# Reshaping a minibinder against a bacterial synthase

The surface covered by this binder was formed mainly by two helices and the loops that follow them, a mix of small side chains, methionines, accessible backbone and a few charges. It belongs to bacterial 2-C-methyl-D-erythritol 2,4-cyclodiphosphate synthase, an enzyme of isoprenoid precursor biosynthesis. However believable they look, the structures and binding effects described here were computed, not measured.

Target sequence: MIRTGIGYDSHRFSGKKGLVLGGVFIPEAPGLEGHSDADVVIHALIDALLGAAGAGNIGRLFPDDDPRYKGIASSVLLEKTMEVLAPARVIQNIDVIILAEEPRIEPYSAAMQKKLAALCGIMPEQVSVKGKSNEGMGFVGRREGIASFVSVLIRGEEI

Starting minibinder, 68 residues: NADLIRRDPDGRIYYRGQPVTVEQLRFFAENGSEWMRRRLRRNVREARREGILSREQARELRRLAFAQ

The two are predicted to dock like this:
């Protein structure tokens, strides 16, 4: 069987430097607020994967008020998600949009693709990461935070 | 089952439902998540026992999967 999933997440800027996007740390960029490292890309990816698998959403698996996940790296949450899904599901591709006025995403896109691919057990060529400004409009355009959309295609099959 | 390294009748190596080269297995060994690397270490040993990977290939892949 073949399934698609879509995920969305957004976080406001924290007022402190140190940004994590797609598992890549960008120390001089404005950081995001959140209970984990606030990696908006990985959070959207987890939602996309869970949606494709019919397994709910990130908030059900990793509740905000659960002390086990306080301060945890989002890449670890993705690892836990993949550990559950990977035996029965294989990801065909991941497509990412990051809406941000800053930083520019292009210099980091290859590193994000490699990192996400490694965490998901696929090759980097199966991951696309694209950055877009919001043209000065809305909360992204006013530099209040960053948003991400992620889509995935998965197959539920055995080898 | 998807994590097993297998050889199909055409002689191609498969991992996670896809044909792979040994170089692509190196990518997973070097960069994969902890759960993937743990399973690779065992599955590479089995693939060597089955004759799918050479002794030298298996040794290198396991070395990479034990490294950070």
């Amino acid at each position: 069987m073949i399934r698609t999933g879509i995920g969305y997440d957004s976080h406001r800027f924290s007022g402190k430097k140190g940004l994590v996007l797609g598992g890549v740390f960008i120390p001089e960029a404005p950081g995001l607020e959140g209970h984990s490292d606030a990696d908006v890309v990985i959070h959207a990816l987890i939602d996309a994967l869970l949606g494709a698998a019919g397994a709910g959403n990130i908030g059900r698996l990793f509740p905000d008020d659960d002390p086990r996940y306080k301060g945890i790296a989002s890449s670890v949450l993705l690892e836990k998600t993949m550990e559950v899904l990977a035996p029965a599901r294989v990801i065909q591709n991941i497509d990412v949009i990051i809406l941000a006025e800053e930083p520019r995403i292009e210099p980091y896109s290859a590193a994000m693709q490699k990192k996400l691919a490694a965490l998901c057990g696929i090759m980097p060529e199966q991951v696309s990461v694209k950055g877009k400004s919001n043209e000065g409009m809305g909360f992204v355009g006013r530099r209040e935070g960053i948003a991400s959309f992620v889509s995935v295609l998965i197959r539920g099959e055995e080898i | 089952n998807a994590d097993l390294i297998r050889r199909d009748p055409d002689g191609r190596i498969y991992y996670r439902g896809q044909p792979v080269t040994v170089e692509q297995l190196r990518f997973f060994a070097e960069n994969g998540s902890e759960w993937m690397r743990r399973r690779l270490r065992r599955n590479v040993r089995e693939a060597r026992r089955e004759g799918i990977l050479s002794r030298e290939q298996a040794r290198e892949l396991r070395r990479l999967a034990f490294a950070q």

At the start, Gln24, Phe27 and Phe28 in the binder's first helix gathered around target Met123. In its second helix, Trp35 lay against target Met82, Glu83 and Ala86, while Met36 covered target Gly121. From a binder loop, Arg16 hydrogen-bonded to the backbone of target Ala86 and Arg89.

## The loop beside the target's strands

The loop mutation Gln18Asp was predicted to leave binding about unchanged. The glutamine had only brushed target Val90, Ile91, Gln92 and Gln126, whereas the aspartate formed a salt bridge with target Arg155. Binder Arg16 also gained a backbone hydrogen bond to that arginine, but the salt bridge between binder Arg38 and target Glu83 disappeared. Gains and losses may have cancelled, and the starting design remained the baseline.

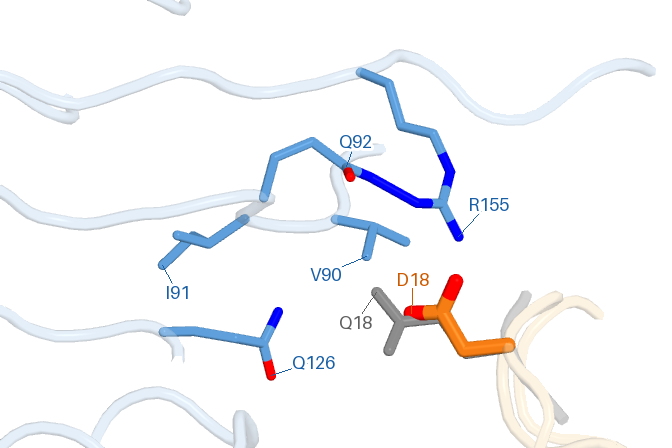
Gln18Asp near target Gln92, Gln126 and Arg155, with the old side chain in gray, the new one in orange and target residues in blue. In every panel, a dashed line is a polar contact in that particular model; the text counts only contacts that most of the models share.

## The first helix and the turn after it

Phe27Trp + Phe28Leu, both in the first helix, was predicted to boost binding and became the baseline. Trp27 kept the phenylalanine's contacts with target Ala118, Met123 and Pro124 and exchanged Lys114 for Ala117. Leu28 covered the same target residues as its predecessor: Gly121, Ile122 and Met123. Elsewhere, binder Arg16 reached target Val90, binder Gln18 hydrogen-bonded to target Gln92, and the backbones of binder Ser33 and target Ala118 formed a hydrogen bond. A larger ring beside a smaller neighbor may have seated the helix better, though neither mutation can be credited alone.

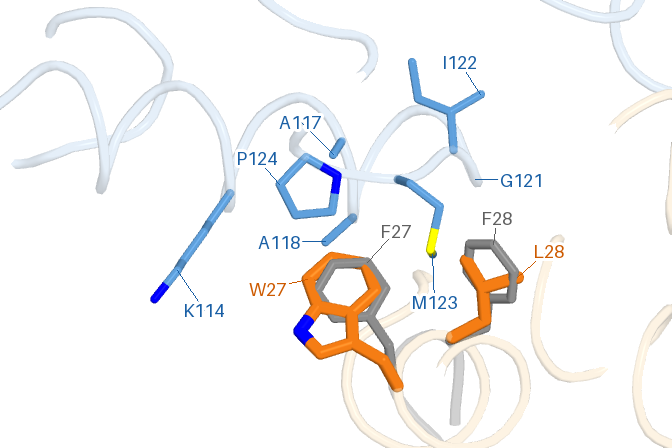
Phe27Trp + Phe28Leu with target Lys114, Ala117, Ala118 and Gly121 through Pro124.

Trp27Asp was computed to be strongly unfavorable. Where the indole had spread over target Ala117, Ala118, Met123 and Pro124, there were no new contacts to trust, because the mutant could not be placed reliably. A short carboxylate is costly to strip of water and was probably a poor cover for this nonpolar patch.

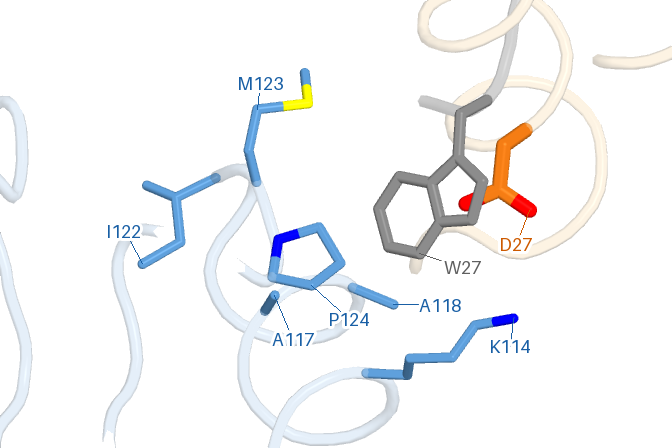
Trp27Asp with target Ala117, Ala118, Met123 and Pro124.

With Gly32Pro, in the loop between the helices, the design was expected to be a much weaker binder. The glycine had only grazed target Ala118, and the proline mutant gave no dependable model of the complex. Such a light contact hardly explains the drop. More likely, the turn needed a backbone shape that glycine allows and proline forbids.

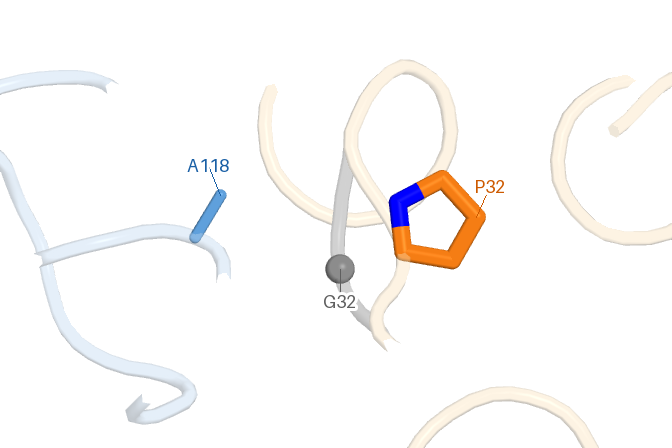
Gly32Pro beside target Ala118.

## The second helix, its neighbors and the N-terminus

In the second helix, Met36Phe was computed to be favorable and was carried forward. Methionine had rested on target Gly121, while the ring also reached target Met82, Ala86 and Cys120. Binder Trp27 picked up target Lys114, and binder Trp35 gave up a contact with Gly121. The phenylalanine seems to have bridged the two halves of the site, where small alanine and glycine residues leave room for a flat ring.

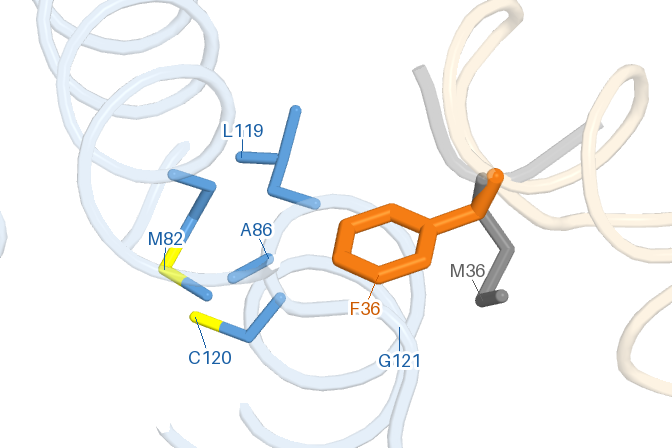
Met36Phe among target Met82, Ala86, Cys120 and Gly121.

Ala2Tyr + Gln24Arg + Leu28Gly was predicted to diminish binding sharply. Near the binder's N-terminus, Tyr2 lay against target Ala88, Val90 and Gly156, where alanine had made only faint contacts. Arg24 stayed on target Met123, as glutamine had. Gly28, however, kept none of leucine's hold on target Gly121, Ile122 and Met123. That loss, along with glycine's tendency to loosen helices, is the likeliest cause, although the mutations were not separated.

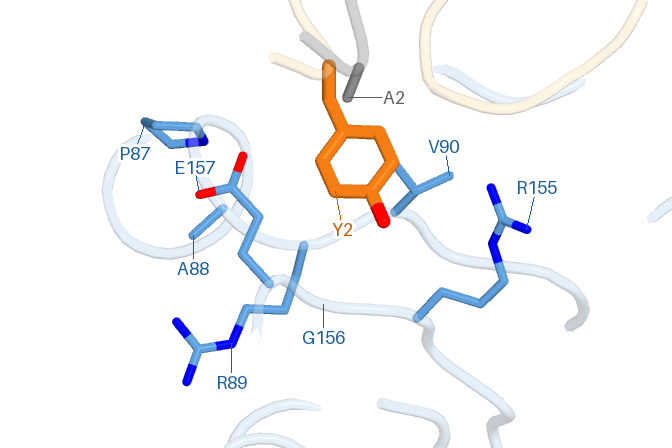
Ala2Tyr with target Ala88, Val90, Gly156 and Glu157.

Ser33Thr, in the connecting loop, was expected to make a stronger binder and joined the baseline. Threonine kept serine's contact with target Glu79 and added Leu119, while the backbone hydrogen bond to target Ala118 went away, as did a contact between binder Gln18 and target Gln126. The extra methyl group plausibly supplied enough nonpolar packing to outweigh those losses.

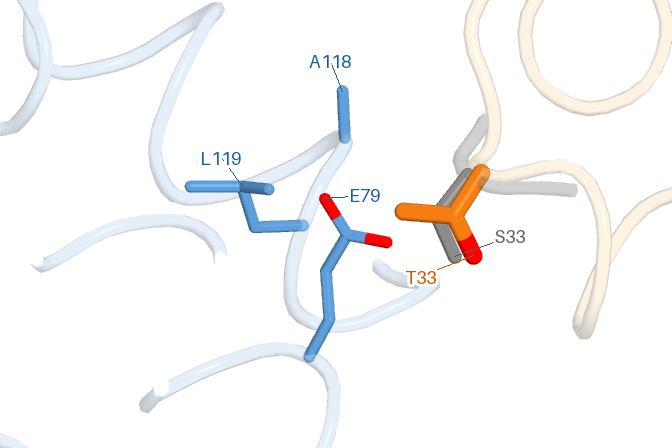
Ser33Thr with target Glu79, Ala118 and Leu119.

Ala2Ile + Leu4Ala + Trp35Phe was predicted to boost binding, and all three mutations were kept. Ile2 turned alanine's glancing contacts into packing along target Pro87, Ala88, Arg89 and Val90. Binder loop position 4 had no lasting contact before or after, and Phe35 met target Glu83, Ala86 and Pro87 just as tryptophan had. The visible gain was at position 2, but a better fit of the smaller ring or an effect within the binder could also have contributed.

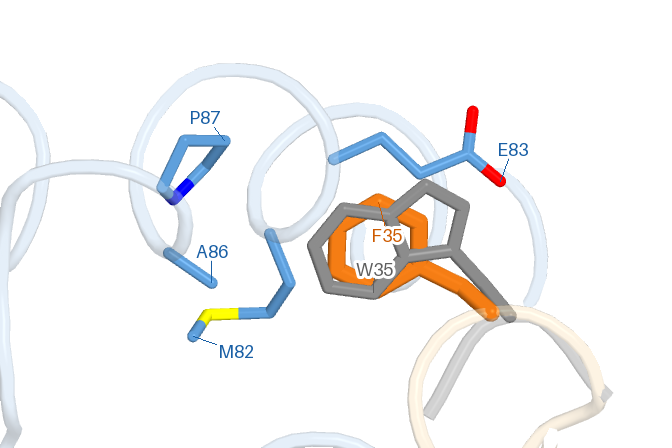
Trp35Phe with target Met82, Glu83, Ala86 and Pro87.

## Around target Ala86 and Pro87

Arg16Lys + Phe35Ser + Arg39Lys was computed to be highly unfavorable. No reliable bound arrangement emerged. In the baseline, Arg16 had bonded to the backbone of target Ala86 and Arg89, Phe35 had covered target Glu83, Ala86 and Pro87, and Arg39, farther along the second helix, had just reached Pro87. Trading the ring for a small polar serine is a reasonable suspect, though unproven.

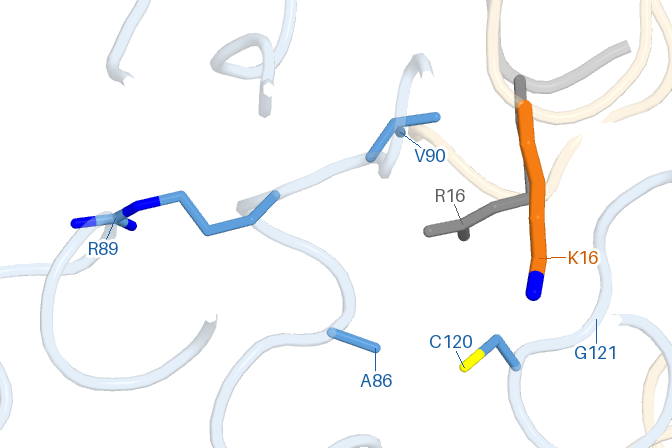
Arg16Lys with target Ala86, Arg89 and Val90.

A far weaker binder was expected from Leu28Ala + Asn31Gly + Phe35Tyr. Of leucine's packing, Ala28 retained only a light touch on target Met123. Position 31, in the first helix, skimmed target Ala118 either way. Tyr35 held target Glu83 and Ala86 but lost Pro87, and binder Arg16 no longer packed against Ala86. Both helices thus gave up nonpolar contact, and either could have driven the result.

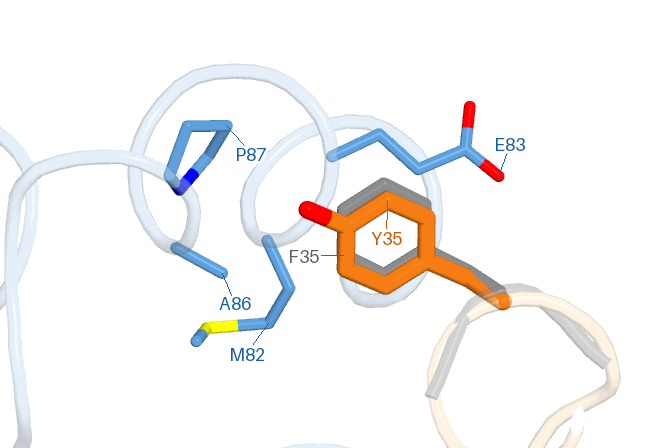
Phe35Tyr with target Glu83, Ala86 and Pro87.

On its own, Arg16Lys was computed to be roughly neutral and was not adopted. Lysine kept target Val90 but left Ala86 and Arg89, hydrogen-bonding to the backbone of target Gly121 instead. Binder Ile2 shifted from target Pro87, Ala88 and Arg89 toward Arg155 and Gly156, and binder Gln18 met target Met123. Another long, positive donor could apparently find a substitute partner, so this mutation alone did not account for the earlier triple mutant containing it.

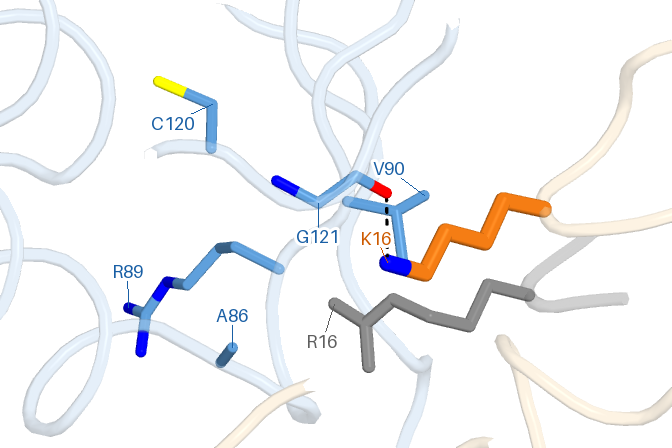
Arg16Lys with target Ala86, Arg89, Val90 and Gly121.

Phe36Tyr + Arg39Ser was predicted to diminish binding. Tyr36 kept target Ala86, Cys120 and Gly121 and gained a hydrogen bond to the Cys120 backbone, but lost Met82. Ser39 dropped arginine's marginal contact with target Pro87. The new bond may not have repaid the cost of burying a hydroxyl and leaving the methionine.

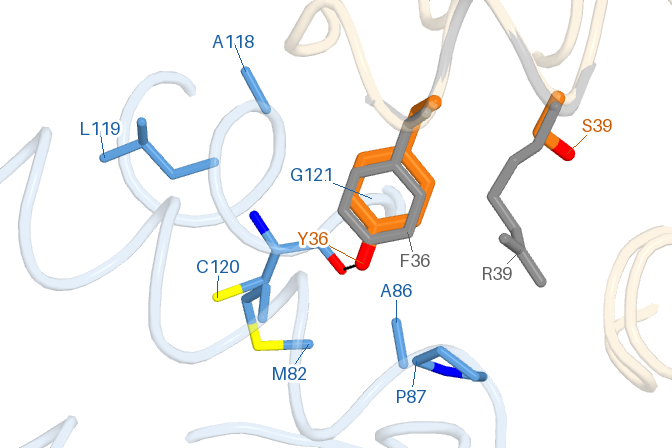
Phe36Tyr + Arg39Ser with target Met82, Ala86, Pro87, Cys120 and Gly121.

For Thr33Leu + Phe35Leu, the computed effect was very unfavorable. Leu33 preserved threonine's contacts with target Glu79 and Leu119 and restored the backbone hydrogen bond to Ala118. Leu35 kept target Glu83 but moved from Ala86 and Pro87 to Met82. Binder Ile2 also lost target Pro87 and Ala88, and binder Arg16 lost its bond to Ala86. The clustered losses suggest position 35, without clearing position 33.

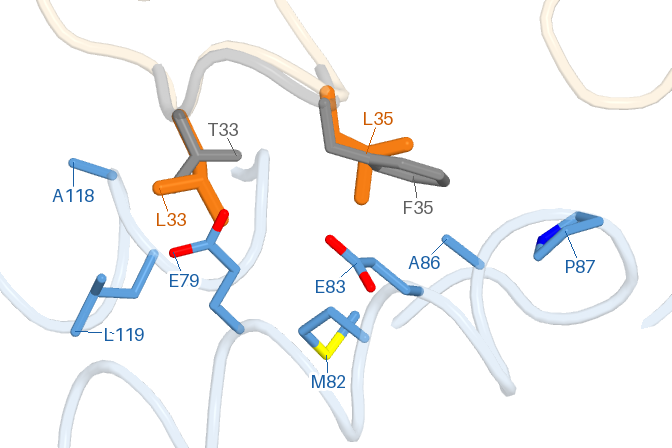
Thr33Leu + Phe35Leu with target Glu79, Met82, Glu83, Ala86, Pro87 and Leu119.

Gln18Val made little predicted difference to binding, so glutamine stayed. A hydrogen bond to target Gln92 gave way to packing against target Gln126. As with aspartate earlier, this loop position seemed able to swap partners at little cost or benefit.

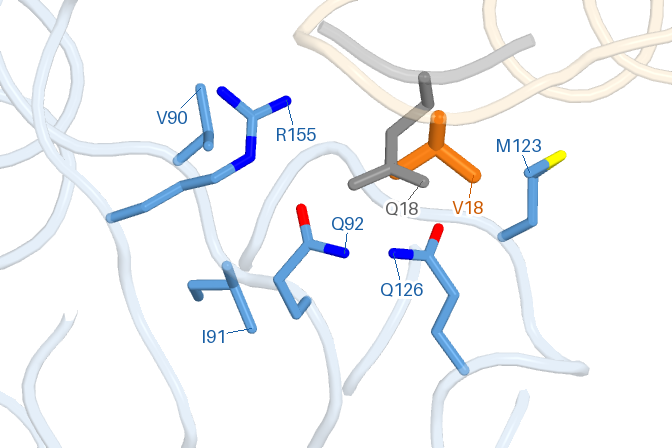
Gln18Val near target Gln92 and Gln126.

Asn31Thr + Phe35Met was expected to be a much weaker binder. Thr31, like asparagine, scarcely met target Ala118. Met35 kept target Glu83 and Ala86 but exchanged Pro87 for Met82. Binder Ile2 also left Pro87, gaining packing and a backbone hydrogen bond with target Glu157, and binder Arg16 lost its packing on Ala86. A flexible chain may have been a poor substitute for the ring, although a β-branched threonine could also have strained the first helix.

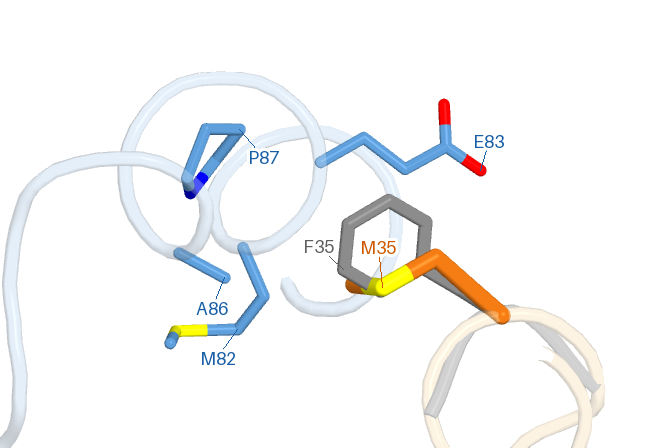
Phe35Met with target Met82, Glu83, Ala86 and Pro87.

Arg16Leu was computed to be unfavorable. Leucine retained target Val90, but its side chain could not replace the hydrogen bonds to target Ala86 and Arg89. Binder Ile2 lost target Ala88 and Arg89, and binder Phe35 lost Pro87. New contacts from binder Gln18 to target Gln126 and from binder Arg39 to Pro87 evidently did not compensate. Since lysine was tolerated, the position probably benefits from a long, positive side chain that can bond to target backbone.

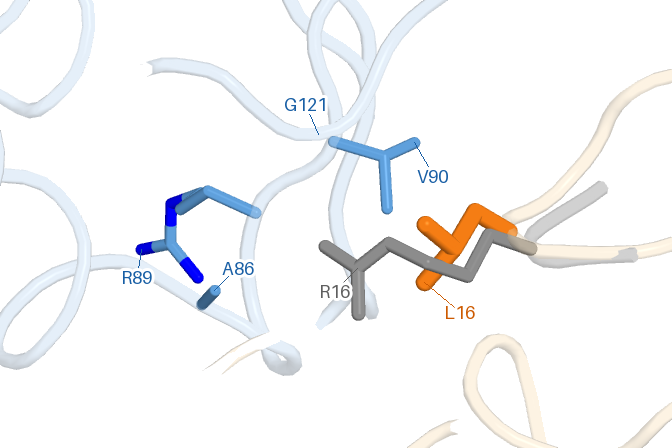
Arg16Leu with target Ala86, Arg89 and Val90.

Predicted binding was essentially unchanged by Arg39Gly, which was not carried forward. Arginine's slight contact with target Pro87 vanished and nothing replaced it. This side chain appeared dispensable, which points toward Tyr36 as the problem in Phe36Tyr + Arg39Ser.

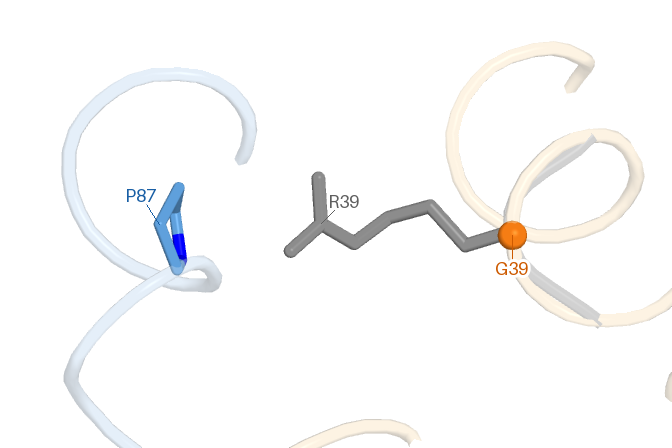
Arg39Gly beside target Pro87.

## The target loop from Gly121 to Met123

Leu28Glu was predicted to diminish binding greatly. Leucine had sat against target Gly121, Ile122 and Met123, whereas glutamate only grazed the first two. Binder Arg16 also lost its hold on target Ala86, and binder Ile2 traded target Ala88 for Glu157. A charge facing this nonpolar loop seems to have unsettled the wider interface.

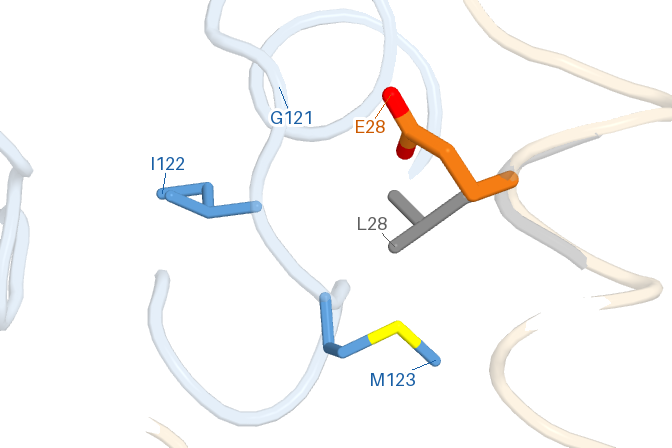
Leu28Glu with target Gly121, Ile122 and Met123.

Leu28Glu + Phe36Leu was computed to be strongly unfavorable. Both original side chains had converged on target Gly121, and the mutant could not be positioned with confidence. Glutamate alone had already caused a large predicted loss, so little can be concluded about Leu36.

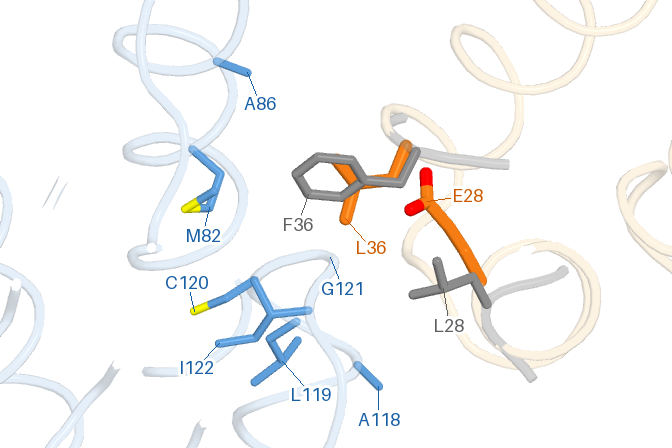
Leu28Glu + Phe36Leu with target Met82, Ala86, Cys120, Gly121 and Ile122.

## The interface as a whole

The best design carried Ala2Ile + Leu4Ala + Phe27Trp + Phe28Leu + Ser33Thr + Trp35Phe + Met36Phe. It was expected to be a far stronger binder than the starting design, and its interface was modelled with confidence.

Final sequence: NIDAIRRDPDGRIYYRGQPVTVEQLRWLAENGTEFFRRRLRRNVREARREGILSREQARELRRLAFAQ

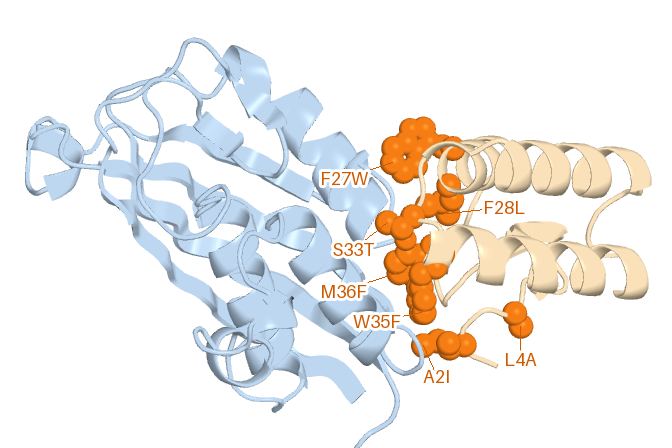
The final complex, with the target in pale blue, the binder in pale orange and side chains that differ from the start as orange spheres.

The predictions favored nonpolar coverage of both halves of the site. On the first helix, that meant a broad aromatic at binder position 27, with tryptophan over target Ala117, Ala118, Met123 and Pro124, and a substantial hydrophobe such as leucine at 28 against target Gly121 through Met123. On the second, it meant phenylalanine at 36, spanning target Met82 and Gly121, and a ring at 35 that reached target Ala86 and Pro87. Tyrosine, leucine and methionine at 35 all missed Pro87, though that position was never changed alone.

Around this core, the models favored threonine at binder position 33 and a long, positive hydrogen-bond donor at 16, with isoleucine at 2 a likely contributor. Positions 18 and 39 tolerated the substitutions made there singly. The predictions argued against acidic residues at 27 or 28, proline at 32 and leucine at 16, and, less directly, against shrinking 28 or adding a hydroxyl to the rings at 35 and 36.